# Designing a minibinder against a DUF1783-domain-containing protein

The target is a DUF1783-domain-containing protein from Agaricomycotina.

Target sequence: MNAERLSSSVVQQLSSRLKLDPRLVPVLGERVRLEPRWWALGEPYISGAVNLLQGNVDVSFRIQGSRGKGTLYFTSIRQEKGAPFTILRFKVICDDGTVVSLLPNES

Starting binder: SRREAMNQIQILIFAYMLGFLLADDLGETEEYLREMFESILAVIRRYRLSRRERREALRLARRHWMDLFRENDPDGEARRIFERLFRRAWREVN

Here is the predicted structure of the unmutated complex.
Amino acid sequence: MNAERLSSSVVQQLSSRLKLDPRLVPVLGERVRLEPRWWALGEPYISGAVNLLQGNVDVSFRIQGSRGKGTLYFTSIRQEKGAPFTILRFKVICDDGTVVSLLPNES
Amino acid sequence: SRREAMNQIQILIFAYMLGFLLADDLGETEEYLREMFESILAVIRRYRLSRRERREALRLARRHWMDLFRENDPDGEARRIFERLFRRAWREVN
Repeated sequence: MNAERLSSSVVQQLSSRLKLDPRLVPVLGERVRLEPRWWALGEPYISGAVNLLQGNVDVSFRIQGSRGKGTLYFTSIRQEKGAPFTILRFKVICDDGTVVSLLPNES
Repeated sequence: SRREAMNQIQILIFAYMLGFLLADDLGETEEYLREMFESILAVIRRYRLSRRERREALRLARRHWMDLFRENDPDGEARRIFERLFRRAWREVN
């Protein structure tokens, strides 16, 4: 497994977790996606740092579905190339106040 | 600063890759990818990146998107659109 595949793997795992979590569907609805043009509106809905070569990710940004919107928080790190990723933060804070933790040990 | 610009560009790449995977039907793949490249170019202009830095930013996007397409573009359509848009953006920064 080489460096150019690591960011894709993290993104795919994140996508799968977001699509499959049954607690998000009642609040956000279907077709959960990033808010269109969130970066162009001057609002800081996205923040953090991404090291695509190391594969470390620390981001937050807006997402929306057919029923509502929320803010995704995701942090993962890797001790060294080839090591498994550790997820440090993984949750959605919905605009209605609902908090859904997506951490593996908080199912 | 240059580090600040590259950080923003990496976040943009990550966000657009995630959105690509989250969408079951983007509807308009070309418009979506064009928006990403326009966003990257906007950061390049805002921070007045050098030619080397502009090339680095575009190559970074290409590296990660090509990796994404290996598993998520079975008919090659999005890859071809990306490559065309990449070449356009490349000409604009050189």

All structures and binding outcomes here are computed predictions, not laboratory measurements.

## Trial 1: F14→H and L18→K

Q: What happens when the binder's first helix takes F14→H and L18→K?

A: Predicted binding is greatly reduced, so the starting design remains the template, the best design so far. Binder F14 and L18 share a hydrophobic patch including target V11, L14 and F61. The variant cannot be placed reliably, probably because burying polar groups there is costly.

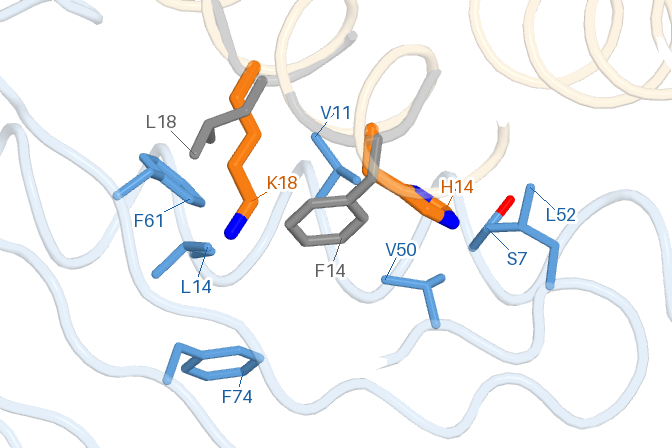
F14→H and L18→K overlaid on the template's pose, with old side chains gray, new ones orange and target residues, including V11, L14 and F61, blue. These views use one predicted model apiece and draw its polar contacts as dashes; the description keeps to bonds found in a majority of the models.

## Trial 2: L18→N

Q: How does the uncharged mutation L18→N fare alone?

A: Predicted affinity falls steeply, and no dependable binding pose emerges. Leucine lies against target V11, L14, S15 and F61. Asparagine is similar in size but polar, suggesting that this position needs a nonpolar side chain.

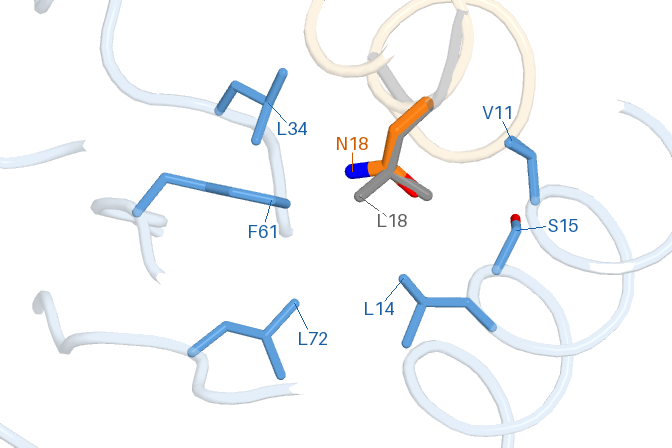
L18→N overlaid on the template's pose near target V11, L14 and F61.

## Trial 3: A15→V and H64→F

Q: What follows from A15→V in helix 1 and H64→F in helix 3?

A: The modelled interface improves greatly, and this variant becomes the template. Valine keeps alanine's contact with target W38. Phenylalanine gives up histidine's hydrogen bond to target S7 but reaches target L53 as well as L52. Added hydrophobic surface may explain the gain, though neither mutation is isolated.

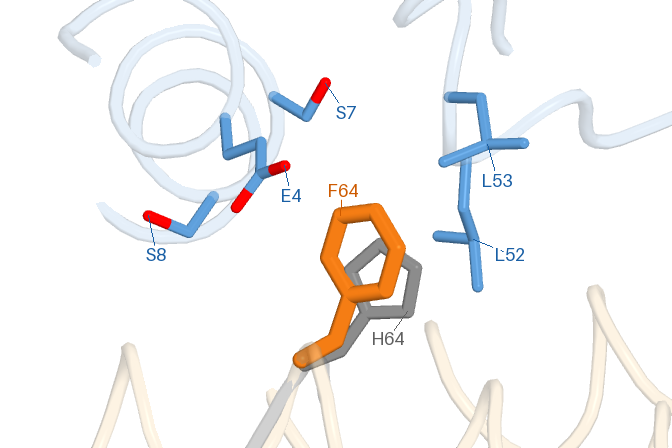
H64→F beside target S7, L52 and L53.

## Trial 4: D67→E

Q: Does lengthening an acid in helix 3, D67→E, matter?

A: Predicted binding is essentially unchanged, and the template keeps D67. A hydrogen bond to target S8 gives way to a salt bridge with target R5 and packing against both, apparently an even trade.

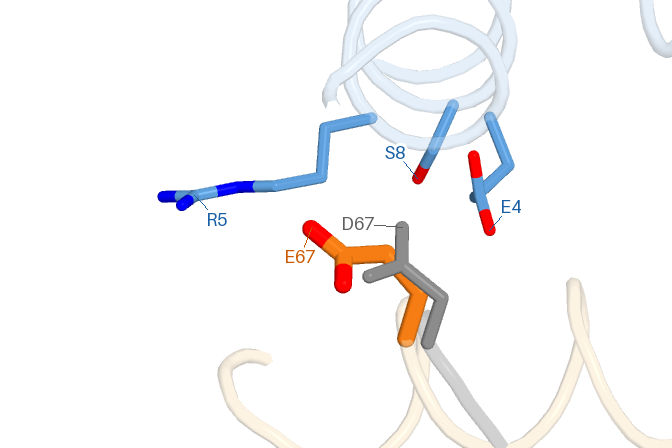
D67→E beside target E4, R5 and S8.

## Trial 5: R63→D

Q: What does a charge reversal in helix 3, R63→D, do?

A: Predicted affinity holds about level, and R63 stays. Arginine rests against target E4 and L53, whereas aspartate finds no lasting partner, so those contacts seem to contribute little.

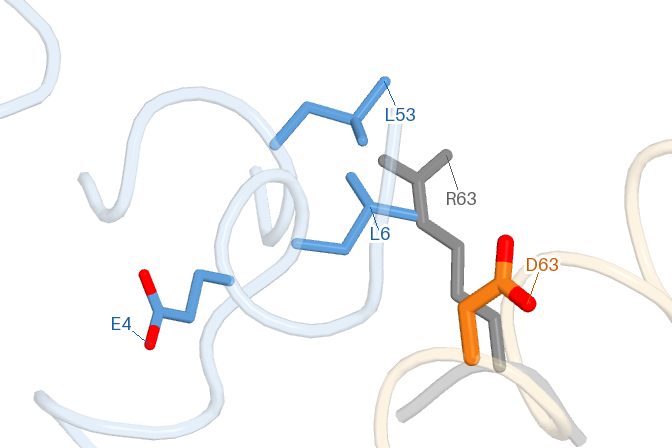
R63→D near target E4 and L53.

## Trial 6: L21→R

Q: How does the design respond to L21→R, near the end of helix 1?

A: The modelled interface deteriorates sharply. Leucine covers target V11, Q12 and S15, while its backbone hydrogen-bonds to target K19. The variant's placement is uncertain, but a long, charged side chain probably fits poorly against this target helix.

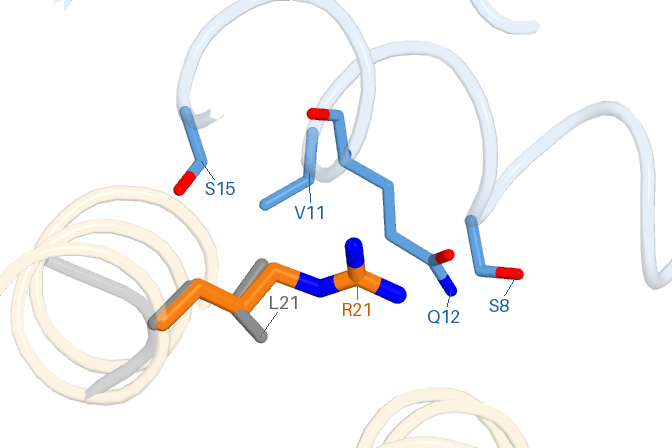
L21→R overlaid on the template's pose near target V11, Q12 and S15.

## Trial 7: F14→Y and Y16→W

Q: What if two aromatics in helix 1 grow, through F14→Y and Y16→W?

A: Predicted affinity falls a long way, leaving no trustworthy pose. Binder F14 nestles among target V11, L14, V50, L52 and V57, while binder Y16 touches target W38. A buried hydroxyl at 14 or excess bulk at 16 could be responsible.

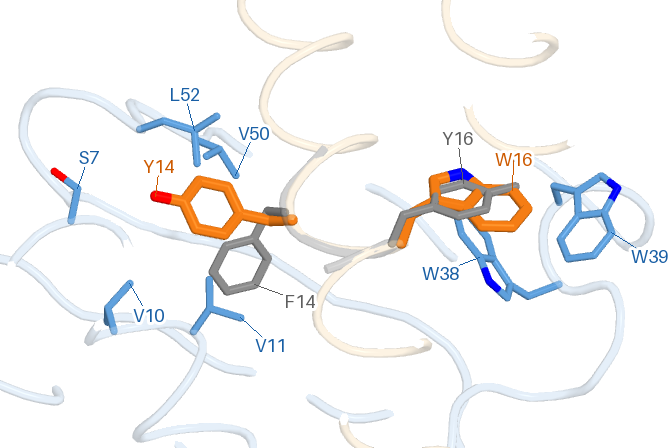
F14→Y and Y16→W overlaid on the template's pose near target V11, W38 and V50.

## Trial 8: Q10→I

Q: What comes of exchanging an amide for hydrocarbon in helix 1, with Q10→I?

A: Predicted binding is improved, and I10 joins the template. Glutamine packs against target V50 and L52 and hydrogen-bonds to their backbone; isoleucine keeps only the packing. New contacts, including binder L12 with target I46 and binder F14 with target V10, may outweigh the lost bonds.

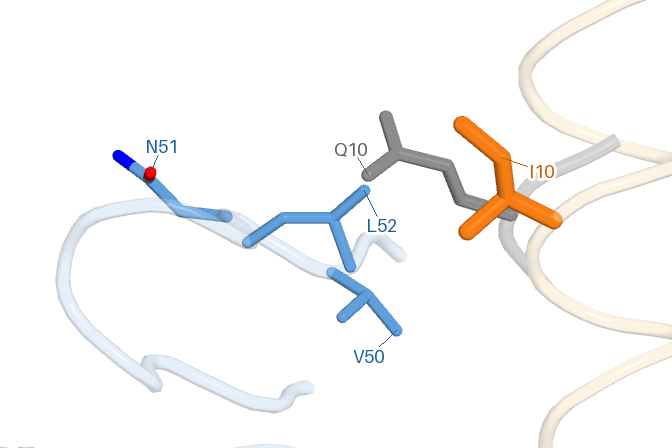
Q10→I beside target V50, N51 and L52.

## Trial 9: Y32→W and D67→E

Q: How does Y32→W in helix 2 combine with D67→E?

A: There is a large fall in predicted affinity. Tryptophan still touches target L34 but loses tyrosine's hydrogen bond to its backbone. Glutamate keeps the salt bridge to target R5 and drops the bond to target S8. D67→E was neutral on an earlier template, which casts suspicion on tryptophan without isolating it.

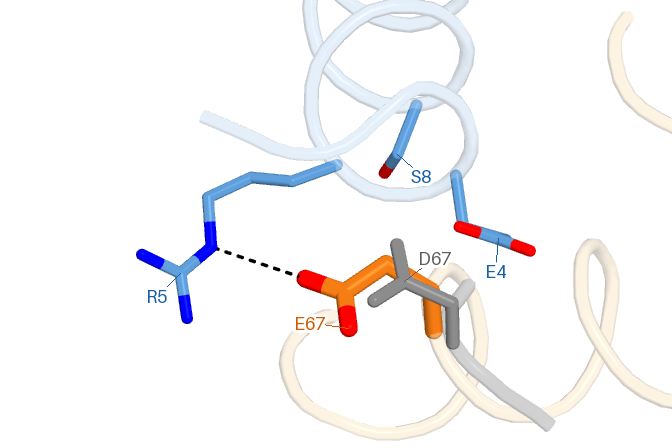
D67→E near target E4, R5 and S8.

## Trial 10: I10→Q, Y16→G and L33→F

Q: What happens when the reversion I10→Q accompanies Y16→G and, in helix 2, L33→F?

A: Predicted affinity rises sharply, and all three enter the template. Glutamine regains its backbone bonds to target V50 and L52. Glycine loses tyrosine's contacts with target L34 and W38, only grazing the latter, and neither residue at 33 steadily touches the target. The contacts do not explain so large a gain, especially as isoleucine was favored earlier.

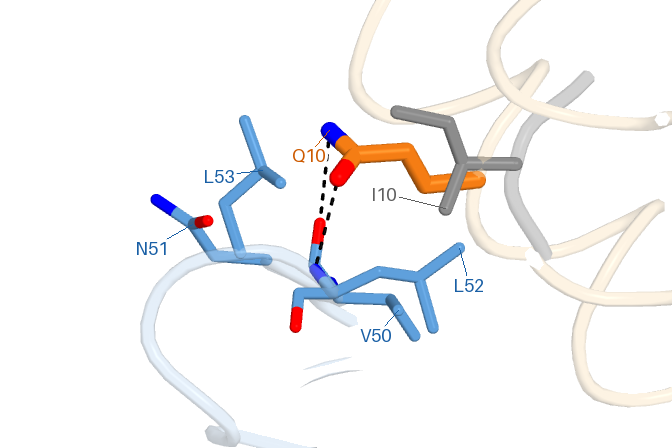
I10→Q beside target V50, N51 and L52.

## Trial 11: L60→G, D67→P and L68→A

Q: How does helix 3 respond to L60→G, D67→P and L68→A?

A: Predicted binding is strongly reduced. Position 60 releases target L53, position 67 loses its bonds to target R5 and S8, and position 68 scarcely reaches that serine. Binder F64 also loses packing. Glycine and proline tend to destabilize helices, which may compound these losses.

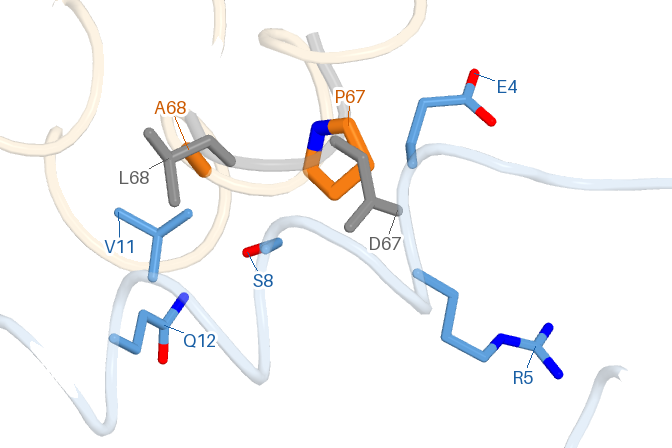
D67→P and L68→A near target E4, R5 and S8.

## Trial 12: I11→V, L21→F and S39→M

Q: What results from I11→V and L21→F in helix 1, with S39→M in helix 2?

A: The modelled interface deteriorates. Valine trades contact with target G48 for A49, phenylalanine loses target S15, and methionine gains packing against target W39. That gain apparently cannot offset the altered fit along helix 1.

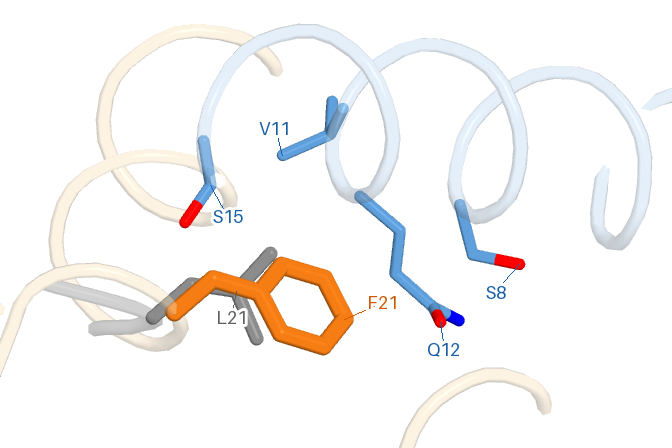
L21→F beside target V11, Q12 and S15.

## Trial 13: I11→R and V15→L

Q: What do I11→R and V15→L, a turn apart in helix 1, do together?

A: Predicted affinity falls. Arginine adds hydrogen bonds to the backbone of target I46 and G48, but binder N7 loses its own to target G48 and V50. Leucine keeps valine's contacts with target L34 and F61 while losing W38 and I46. Either longer side chain may disturb a close fit.

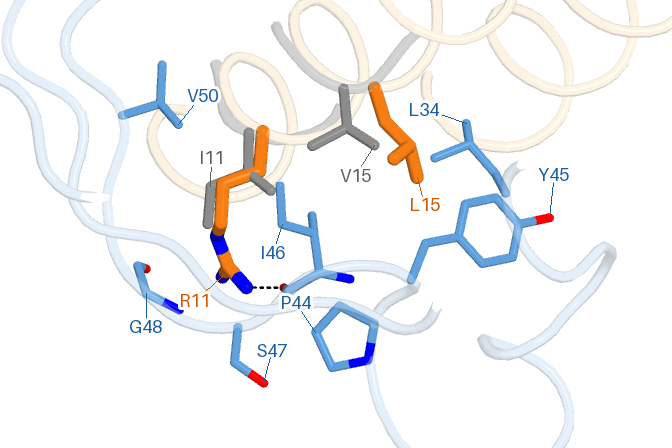
I11→R and V15→L near target L34, I46, G48 and V50.

## Trial 14: I13→L, L21→V and M36→G

Q: Where do I13→L and L21→V in helix 1, plus M36→G in helix 2, lead?

A: Predicted binding is reduced. Position 13 still meets target L52, but valine no longer reaches target Q12, and glycine gives up most of methionine's contact with target W38. Lost packing is a plausible cause.

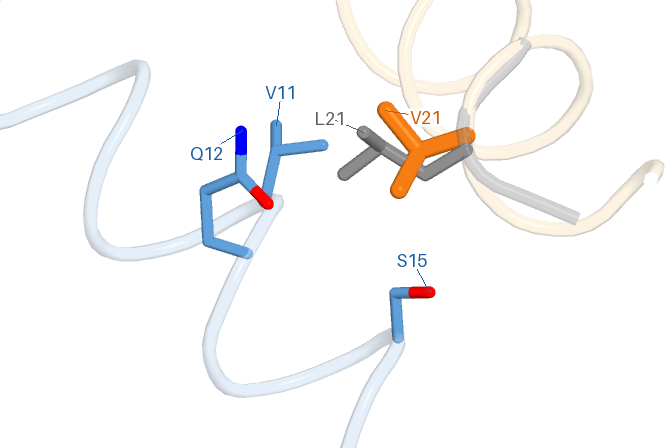
L21→V beside target V11, Q12 and S15.

## Trial 15: G16→I and L22→Y

Q: What if helix 1 gains bulk through G16→I and L22→Y?

A: The modelled interface deteriorates severely, and the binder's position becomes uncertain. In the template, G16 just brushes target W38, while L22 fits against target S15, K19 and R33. Either site may lack room for a larger residue.

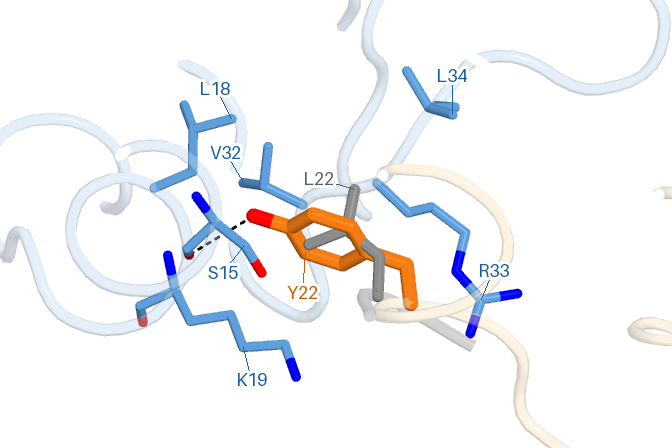
L22→Y overlaid on the template's pose near target S15, K19 and R33.

## Trial 16: F64→L

Q: How does an aliphatic side chain compare with a ring in helix 3, in F64→L?

A: Predicted affinity falls. Phenylalanine spans target A3, E4, S7, L52 and L53, while leucine retains only E4 and L52. The broad ring seems better at bridging the target's helix and loop.

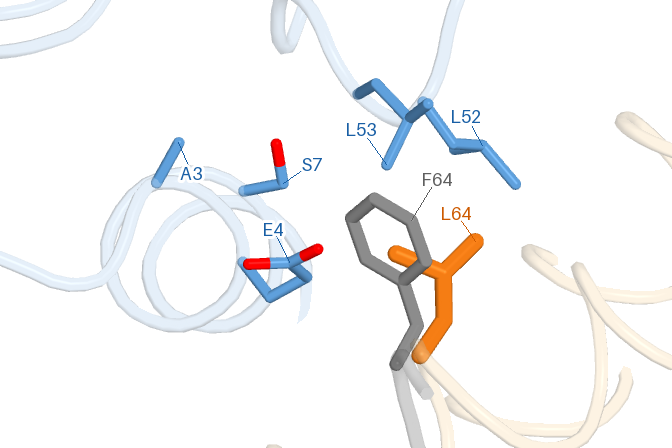
F64→L among target A3, E4, S7, L52 and L53.

## Trial 17: Y32→L

Q: What does a similar exchange in helix 2, Y32→L, bring?

A: Predicted binding is about the same, so Y32 stays. Leucine keeps contact with target W38 and loses target L34, suggesting that the ring is dispensable here.

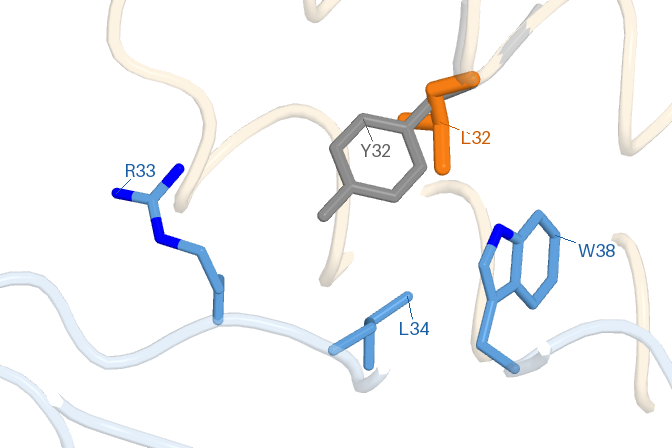
Y32→L near target R33, L34 and W38.

## Trial 18: D67→H

Q: What is the effect of removing a negative charge with D67→H?

A: The modelled interface fares much as before, and the template keeps D67. Histidine loses the salt bridge to target R5 but packs against it and preserves the hydrogen bond to target S8. The charge appears optional.

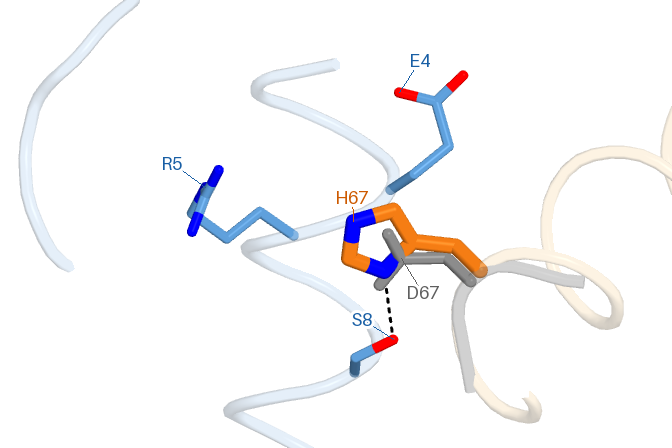
D67→H beside target E4, R5 and S8.

## What this target wants from a binder

The best design comes from trial 10. It differs from the start by A15→V, Y16→G, L33→F and H64→F, and its predicted binding is greatly improved.

Final binder: SRREAMNQIQILIFVGMLGFLLADDLGETEEYFREMFESILAVIRRYRLSRRERREALRLARRFWMDLFRENDPDGEARRIFERLFRRAWREVN

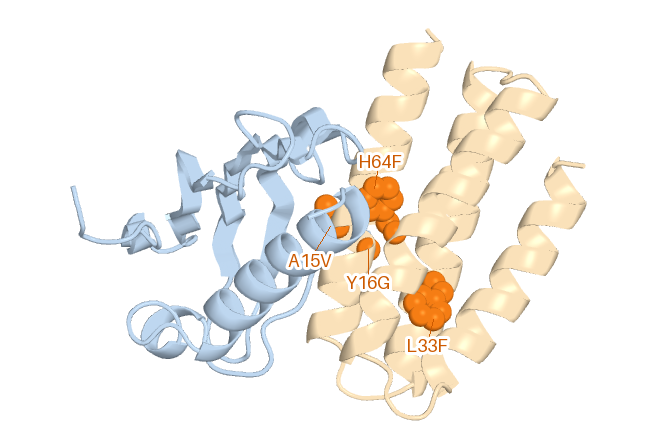
The final complex, with the target pale blue, the binder pale orange and side chains that differ from the start as orange spheres.

The predictions favor a hydrophobic face on binder helix 1. Binder F14, L18 and L21 cover the target helix around V11, while binder I11 and V15 meet the patch around target I46. Alongside, binder N7 and Q10 hydrogen-bond to the target's backbone, although isoleucine at 10 did better in an earlier template. Glycine at 16 and phenylalanine at 33 are supported only in combination.

On helix 3, the predictions favor phenylalanine at 64, against target L52 and L53. There is more freedom elsewhere: binder position 32 accepts leucine, 63 accepts aspartate, and 67 accepts glutamate or histidine.

They disfavor polar or charged replacements at binder 18 and 21. Combined mutations also argue, less directly, against polar rings at 14, added bulk at 16, 22 or 32, and glycine or proline in helix 3.